Mutating a nanobody against an Acinetobacter pentapeptide repeat protein

The surface this nanobody covered ran from a short strand and loop, across a helix with both charged and small nonpolar side chains, to a loop rich in aspartate. It belongs to a pentapeptide repeat-containing protein from an unclassified Acinetobacter, and the sequence may represent just one domain. All structures and binding effects here are computed and would need confirming by experiment.

Target: MTQNHEIKNRWTGEVLFTCEIPEGMESGMIARHVAEAAIAADANLRDANLRGADLYDADLRDADLYDADLRDADLRGANLRGANLRGAN

Starting nanobody: EVQLVESGGGLVQAGGSLRLSCAASGSISSIVIMGWYRQAPGKQRVVVASIDSRGSADYSNSVKGRFTISRDNAKNTVYLQMNSLKPEDTAVYYCWLAKRNKPAYWGQGTQVTVSS

In silico complex, binder last:
Amino acid sequence: MTQNHEIKNRWTGEVLFTCEIPEGMESGMIARHVAEAAIAADANLRDANLRGADLYDADLRDADLYDADLRDADLRGANLRGANLRGAN
Amino acid sequence: EVQLVESGGGLVQAGGSLRLSCAASGSISSIVIMGWYRQAPGKQRVVVASIDSRGSADYSNSVKGRFTISRDNAKNTVYLQMNSLKPEDTAVYYCWLAKRNKPAYWGQGTQVTVSS
């Protein structure tokens, strides 16, 4: 069985990115994996709702996270080189 | 549609090494993640490693430090270098990939057997 995972707009709930992640992925990997996939796909993550996301050690290089909601996200060890965090909280 | 072809499995002694390959063909645009799952006899299929198109890799805890995933984007091919193999690594190894907004795709699997 597979699971769809979504990143949504923080204001509207509109789906910004989705992909299927097969069962059997460790729970601590899922949010990091989905965020990395979205960035690799050049998804528009402006206004993304990433509140509470487990992004420990995530590779977020060059991410466009303008106005993203990162409150309560775990960003320890994350690589944010080149990321646009203007307006993000 | 996407086709995935695995190769490189086989029988190896504990402590040895194997390198798996998986080539993707067909509708290969929008591939965002490639990786490997494995299924040991009588067990659920579980993640081994994954890599995105930028080369950012993730590993299950059971293989960290021993396995290395890599990707050749020009060939849409993912590799798994498996070092320091243990009998508990015995499994069918499945290549998989995810595309944006599409179901995940699976290879047919390649058997890896690690004898003690």

Numbering is sequential along each chain, with no antibody scheme. At the start, the binder's CDR1 lay on the target helix at H33, A37 and A41, while CDR2 reached target R32, H33, A40 and D59. CDR3 ran along the strand, and binder framework residues Y37 and V47 met the target loop from P22 to M25. Every mutation below is in the nanobody, and each variant was built on and compared with the best design so far.

1. A98L increased predicted affinity. The CDR3 alanine had only grazed target E20, whereas leucine reached C19 in the strand, probably adding useful nonpolar contact. Binder R100 also shifted from target F17 to A41, while binder D58 and A104 lost hydrogen bonds to target H33 and E20, respectively. A98L was carried forward.

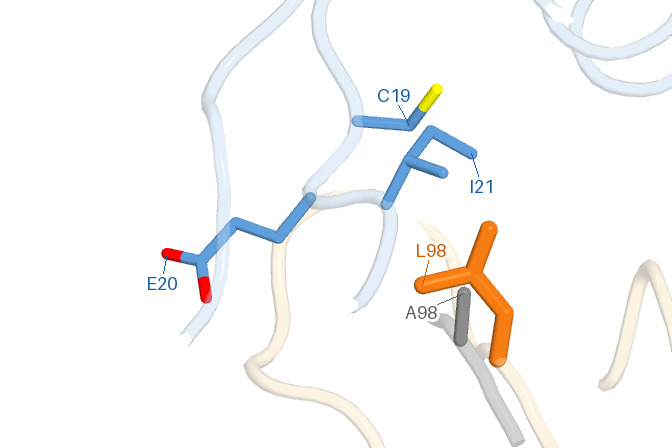
A98L beside target C19, E20 and I21, with the old side chain gray, the new one orange and target residues blue. The close-ups each come from a single predicted structure, whose polar contacts are dashed; only those that persist from model to model count as bonds in the text.

2. With R54K+A104Y, predicted affinity decreased sharply. In CDR2, R54 had rested against target I39 and held D59 through a salt bridge and a hydrogen bond to its backbone. In CDR3, A104 had merely brushed target E20 and P22. The variant could not be placed reliably, so the cost of shortening the basic side chain could not be separated from that of adding a ring.

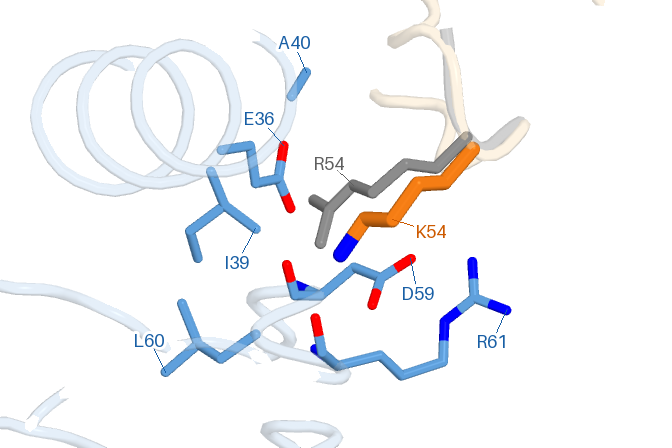
R54K overlaid on the earlier design's pose, near target I39, D59 and R61.

3. R54H+W96L also brought a large decrease in predicted affinity. Histidine is shorter than arginine and mostly uncharged, a poor partner for target D59. Leucine removed the broad CDR3 ring that had lain against target P22. Either loss could have mattered, and no dependable complex emerged to tell them apart.

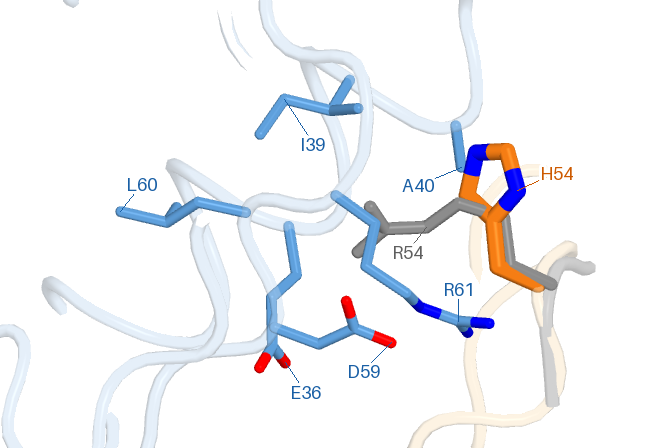
R54H superimposed on the earlier pose, with target I39, D59 and R61.

4. Predicted affinity decreased steeply for S53A+R100Y. Binder S53, in CDR2, had scarcely met target A40, but R100 had leaned on A41 at the end of the helix and hydrogen bonded to its backbone. That makes the arginine the likelier loss, although the mutations were not separated and the binding mode was uncertain.

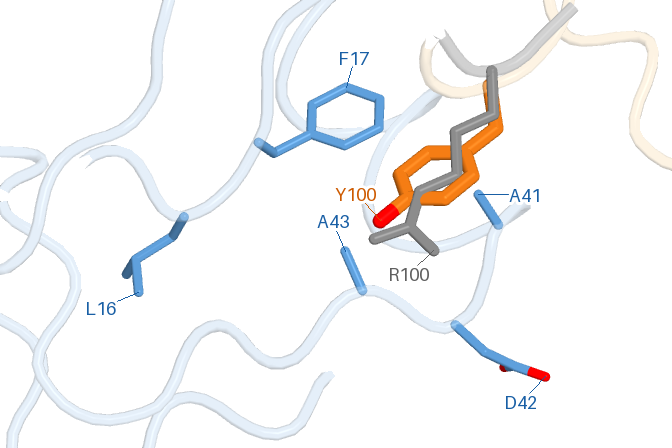
R100Y near target F17, A41 and D42.

5. R54E+N101L decreased predicted affinity by a wide margin. Glutamate reversed the charge facing target D59, plausibly turning attraction into repulsion. N101, in CDR3, had made only glancing contact with target T18. With no trustworthy model of the complex, the leucine's share remained unknown.

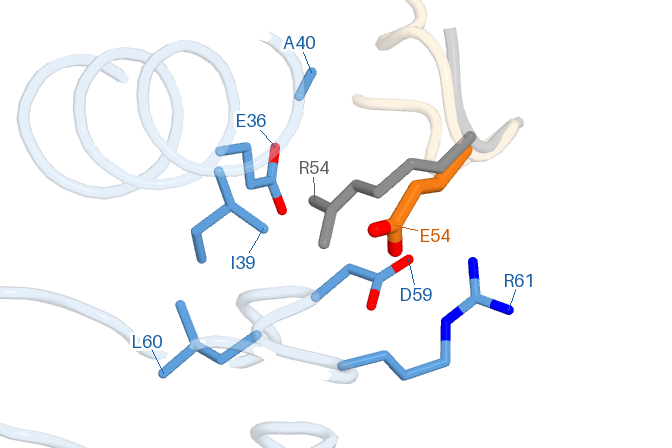
R54E laid onto the earlier pose, beside target D59 and R61.

6. D52L+R54K left predicted affinity about the same. In CDR2, D52 had touched target A40 but sat close to the like charge of E36. Leucine lay against E36 without that conflict. Meanwhile K54 lost the salt bridge and only skimmed target I39, D59 and R61. Relief at one position may have offset a loss at the other. The pair was not kept, but it showed that lysine at 54 was not always ruinous.

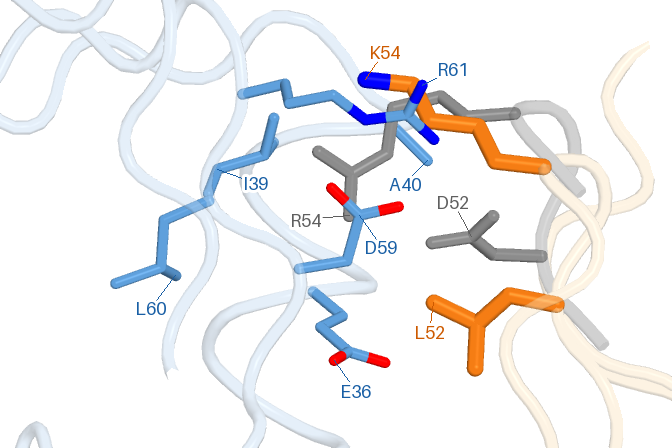
D52L and R54K with target E36, A40 and D59.

7. A large decrease in predicted affinity followed S56K+D58W. These CDR2 positions had both held small residues: S56 against target D59, and D58 against M29 with a salt bridge to R32. Lysine might seem a natural partner for target D59, but the variant found no convincing placement. The two larger side chains may have crowded the interface.

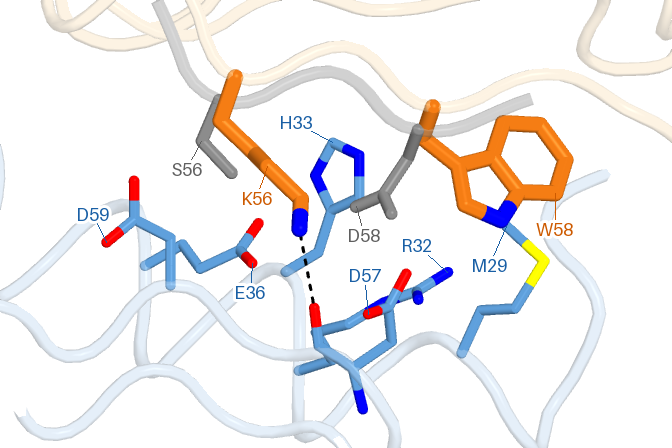
S56K and D58W near target M29, R32 and D59.

8. For D58E+A104V, predicted affinity decreased greatly. Glutamate kept the charge that had paired with target R32 while extending it, and valine added modest bulk near target E20 and P22. The modelled complex was unreliable, and the earlier contacts do not explain so large a response to such mild changes.

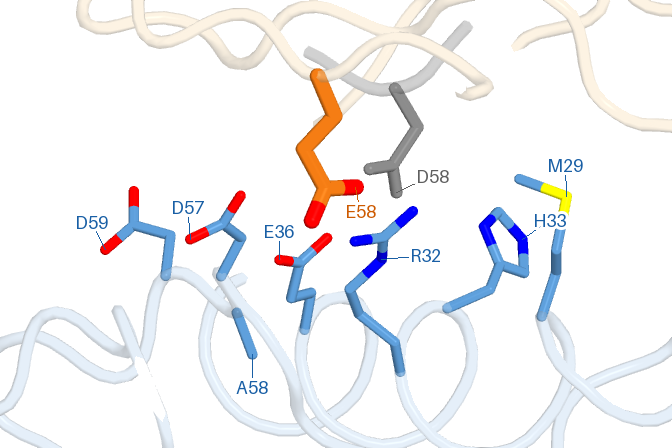
D58E alongside target M29, R32 and E36.

9. I33R+N101G produced a steep decrease in predicted affinity. The CDR1 isoleucine had nestled against target H33 and A37, and arginine put a long, charged group in its place. Glycine removed a side chain that hardly met target T18, and may have loosened CDR3. Without a credible pose, neither could be singled out.

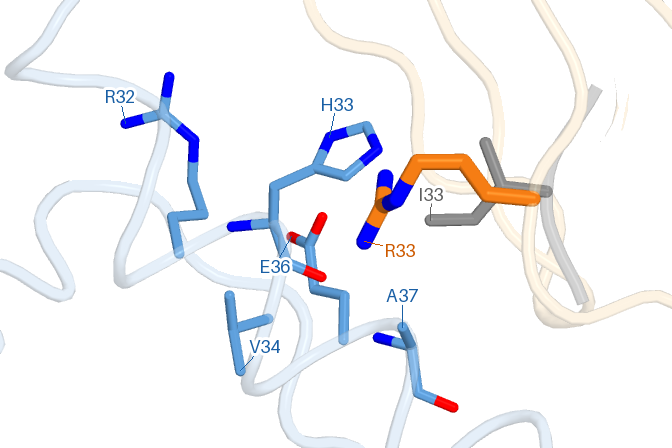
I33R overlaid on the earlier pose, by target H33, E36 and A37.

10. Predicted affinity increased with I33K+A104I. Binder K33 stayed against target H33, hydrogen bonded to it and formed a salt bridge with E36. I104 turned alanine's faint contact with target E20 and P22 into real packing, with a backbone hydrogen bond to E20. In the framework, R45 paired with target E23 and V47 met P22, while Y37 lost its hold on that loop. Both mutations looked well matched to their surroundings, though neither was tested alone, and both were kept.

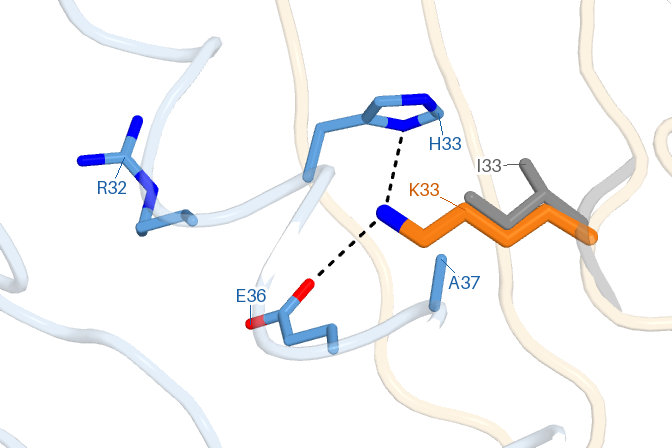
I33K with target H33, E36 and A37.

11. D58L made no appreciable difference to predicted affinity. The aspartate's salt bridge to target R32 disappeared, but leucine lay against M29, R32 and H33, and the backbone of binder A57 gained a hydrogen bond to R32. The salt bridge was apparently replaceable. The best design so far retained D58.

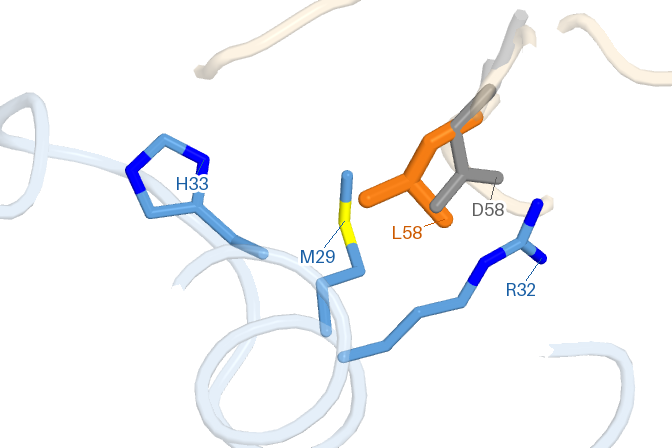
D58L facing target M29, R32 and H33.

12. L98F+I104Y decreased predicted affinity heavily. Where L98 had by now only light contacts, phenylalanine rested on target C19. Y104 preserved the isoleucine's contacts with target E20 and P22 and added hydrogen bonds to H33 and the E20 backbone. These apparent gains do not account for the result, although fitting both rings into CDR3 may have caused strain.

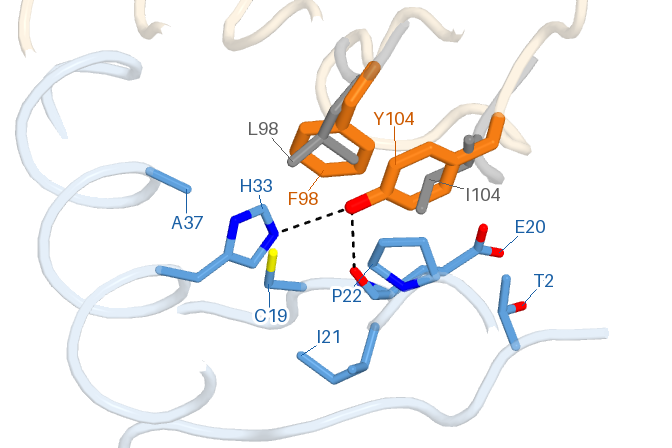
L98F and I104Y among target C19, E20, P22 and H33.

13. Predicted affinity decreased drastically with R54D+S56N. R54 had been salt bridged to target D59 and hydrogen bonded to the backbone of D59 and R61, while S56 also hydrogen bonded to D59. No reliable pose remained. As with glutamate, an acid at 54 probably disagreed with target D59, though asparagine may have contributed.

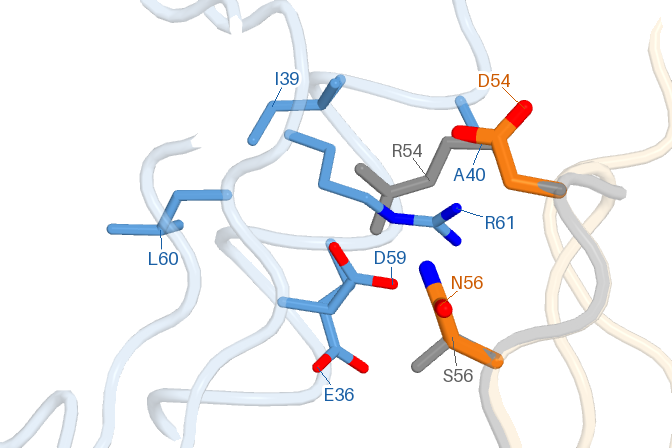
R54D placed on the earlier pose, near target D59, L60 and R61.

14. V32L+D52G gave an increase in predicted affinity. In CDR1, valine had covered target A37 and A41, and leucine extended that nonpolar contact to A40. Glycine made no lasting contact, but removed the negative charge beside target E36. Binder R54 let go of target I39 and gained a salt bridge to D62, while binder K33 lost its hydrogen bond to H33. Better coverage and less repulsion could each have helped, and the pair was carried forward.

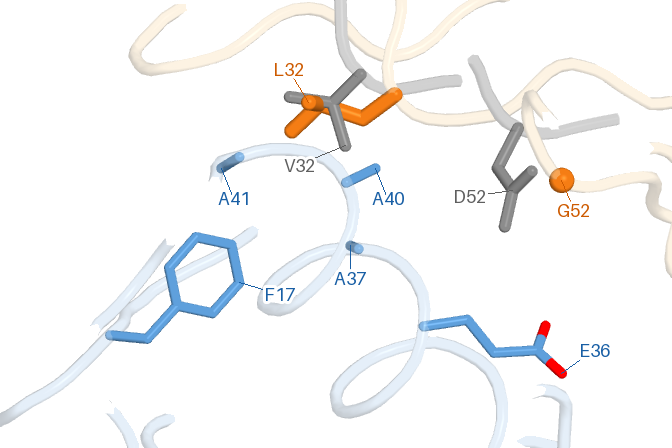
V32L and D52G by target E36, A37, A40 and A41.

15. With S56D+Y59K, predicted affinity decreased. Serine had hydrogen bonded to target E36 and touched D59, so aspartate landed near both acids. Binder R54 also lost its salt bridge to target D62. Position 59 of CDR2 only brushed target M29 as either tyrosine or lysine, which points to charge repulsion at 56 as the likelier cause.

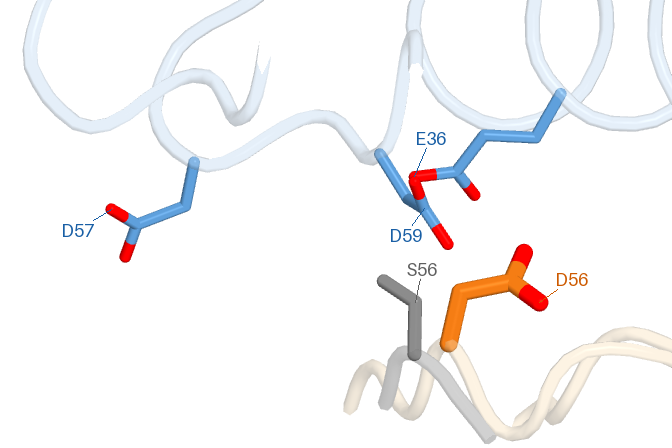
S56D with target E36, D57 and D59.

16. R54H+Y59V likewise decreased predicted affinity. Histidine still touched target R61, but gave up arginine's hydrogen bonds there and its salt bridges to D59 and D62. Valine, like tyrosine, hardly reached target M29. The lost arginine interactions are the most plausible explanation.

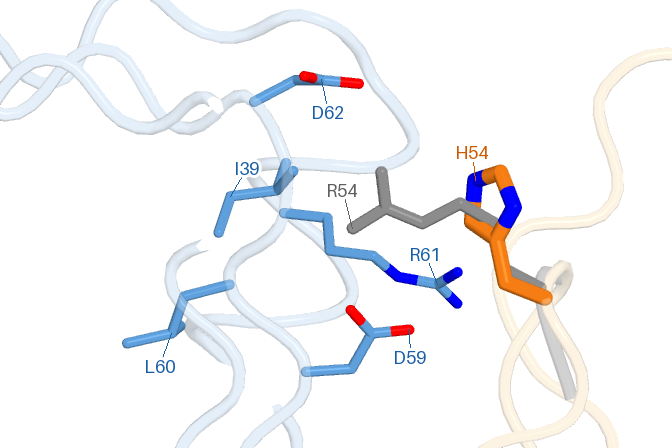
R54H near target D59, R61 and D62.

17. Predicted affinity was essentially unchanged by Y59R+L98Y. Binder R59 remained at the fringe of target M29, while Y98 kept leucine's contact with C19 and added E20. Binder Y37 returned to the target loop at P22 and E23, but R54 lost its bridge to D62. The pair was not kept. A ring could evidently fit at 98, which casts more suspicion on Y104 in variant 12.

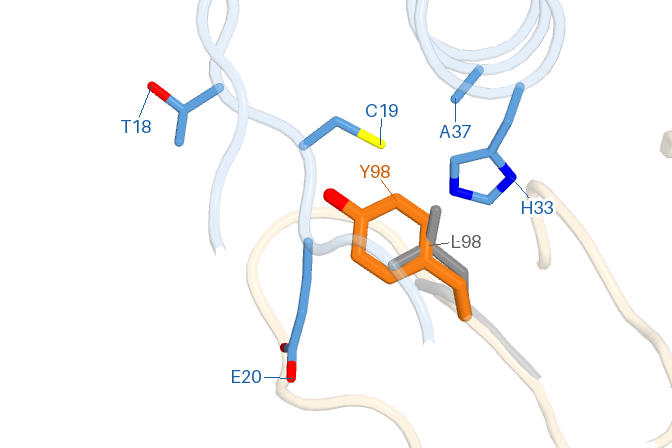
L98Y beside target C19, E20 and H33.

18. R54Y+I104W led to a large decrease in predicted affinity. Tyrosine could not supply the charge that had engaged target D59 and D62, and tryptophan was far bulkier than the isoleucine against target E20 and P22. Both are reasonable suspects, but the variant's position on the target was too uncertain to decide.

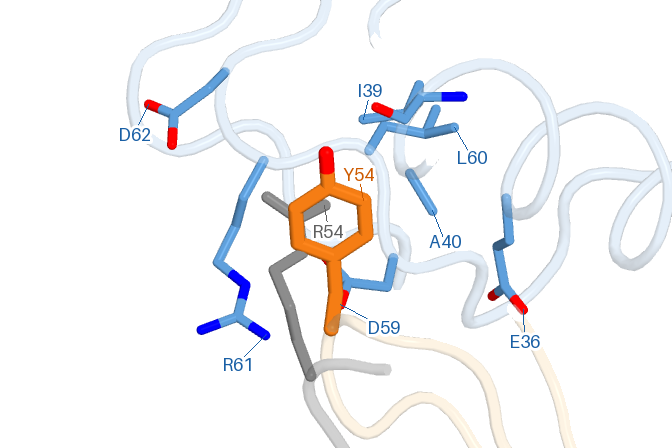
R54Y superimposed on the earlier pose, with target D59, R61 and D62.

19. G52T+D58G increased predicted affinity. Where glycine had offered no steady contact, T52 sat against target E36 and hydrogen bonded to D59, as suits a small, neutral hydroxyl residue among acids. G58 surrendered the salt bridge to target R32 and scarcely touched it or M29. Binder K33 regained its hydrogen bond to target H33, and Y37 engaged P22 and the E23 backbone. Threonine made the visible local gain, but glycine may have helped CDR2 settle. Both were kept.

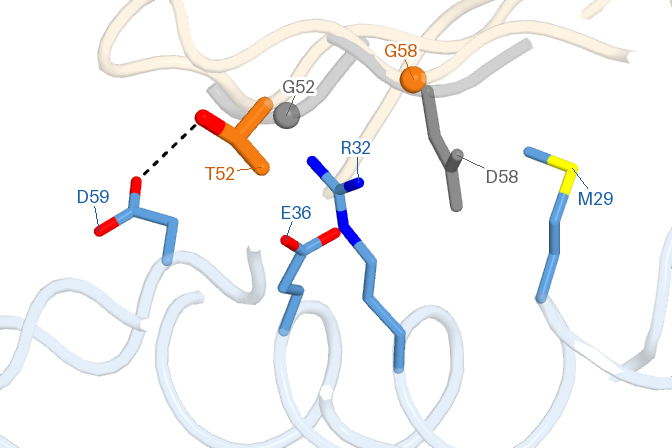
G52T and D58G with target M29, R32, E36 and D59.

Variant 19 was the best design overall, carrying V32L+I33K+D52T+D58G+A98L+A104I relative to the start. Its predicted affinity was much higher, and its interface was modelled with confidence.

Final nanobody: EVQLVESGGGLVQAGGSLRLSCAASGSISSILKMGWYRQAPGKQRVVVASITSRGSAGYSNSVKGRFTISRDNAKNTVYLQMNSLKPEDTAVYYCWLLKRNKPIYWGQGTQVTVSS

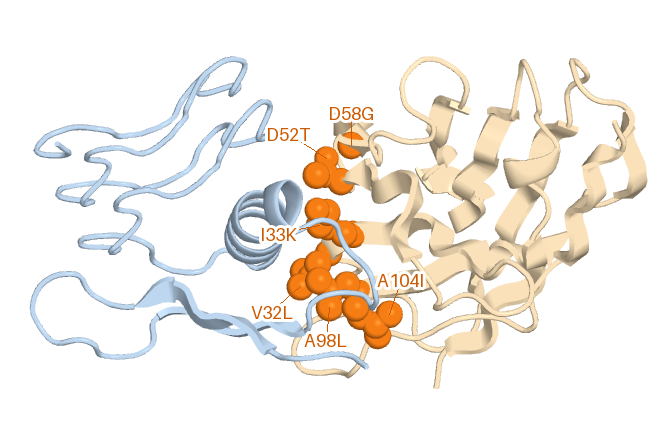
The whole final complex, with the target pale blue, the binder pale orange and side chains that differ from the start as orange spheres.

For this target, the predictions favor positive or neutral binder residues facing its acids: arginine at 54 for target D59 and D62, lysine at 33 for E36 and H33, and small hydroxyl side chains at 52 and 56. They favor medium-sized aliphatic residues on the nearby nonpolar patches: leucine at 32 for target A40 and A41, leucine at 98 for C19, and isoleucine at 104 for E20 and P22. Binder W96 and R100 appear worth preserving, as do framework Y37, R45 and V47 along the target loop, though those framework residues were never varied. Position 58 did not need its charge, and binder position 59 made little contact. The computed results argue against acids at 52, 54 or 56, against replacing R54, and against aromatic rings at 104. Most mutations came in pairs, so these preferences for individual positions remain inferences.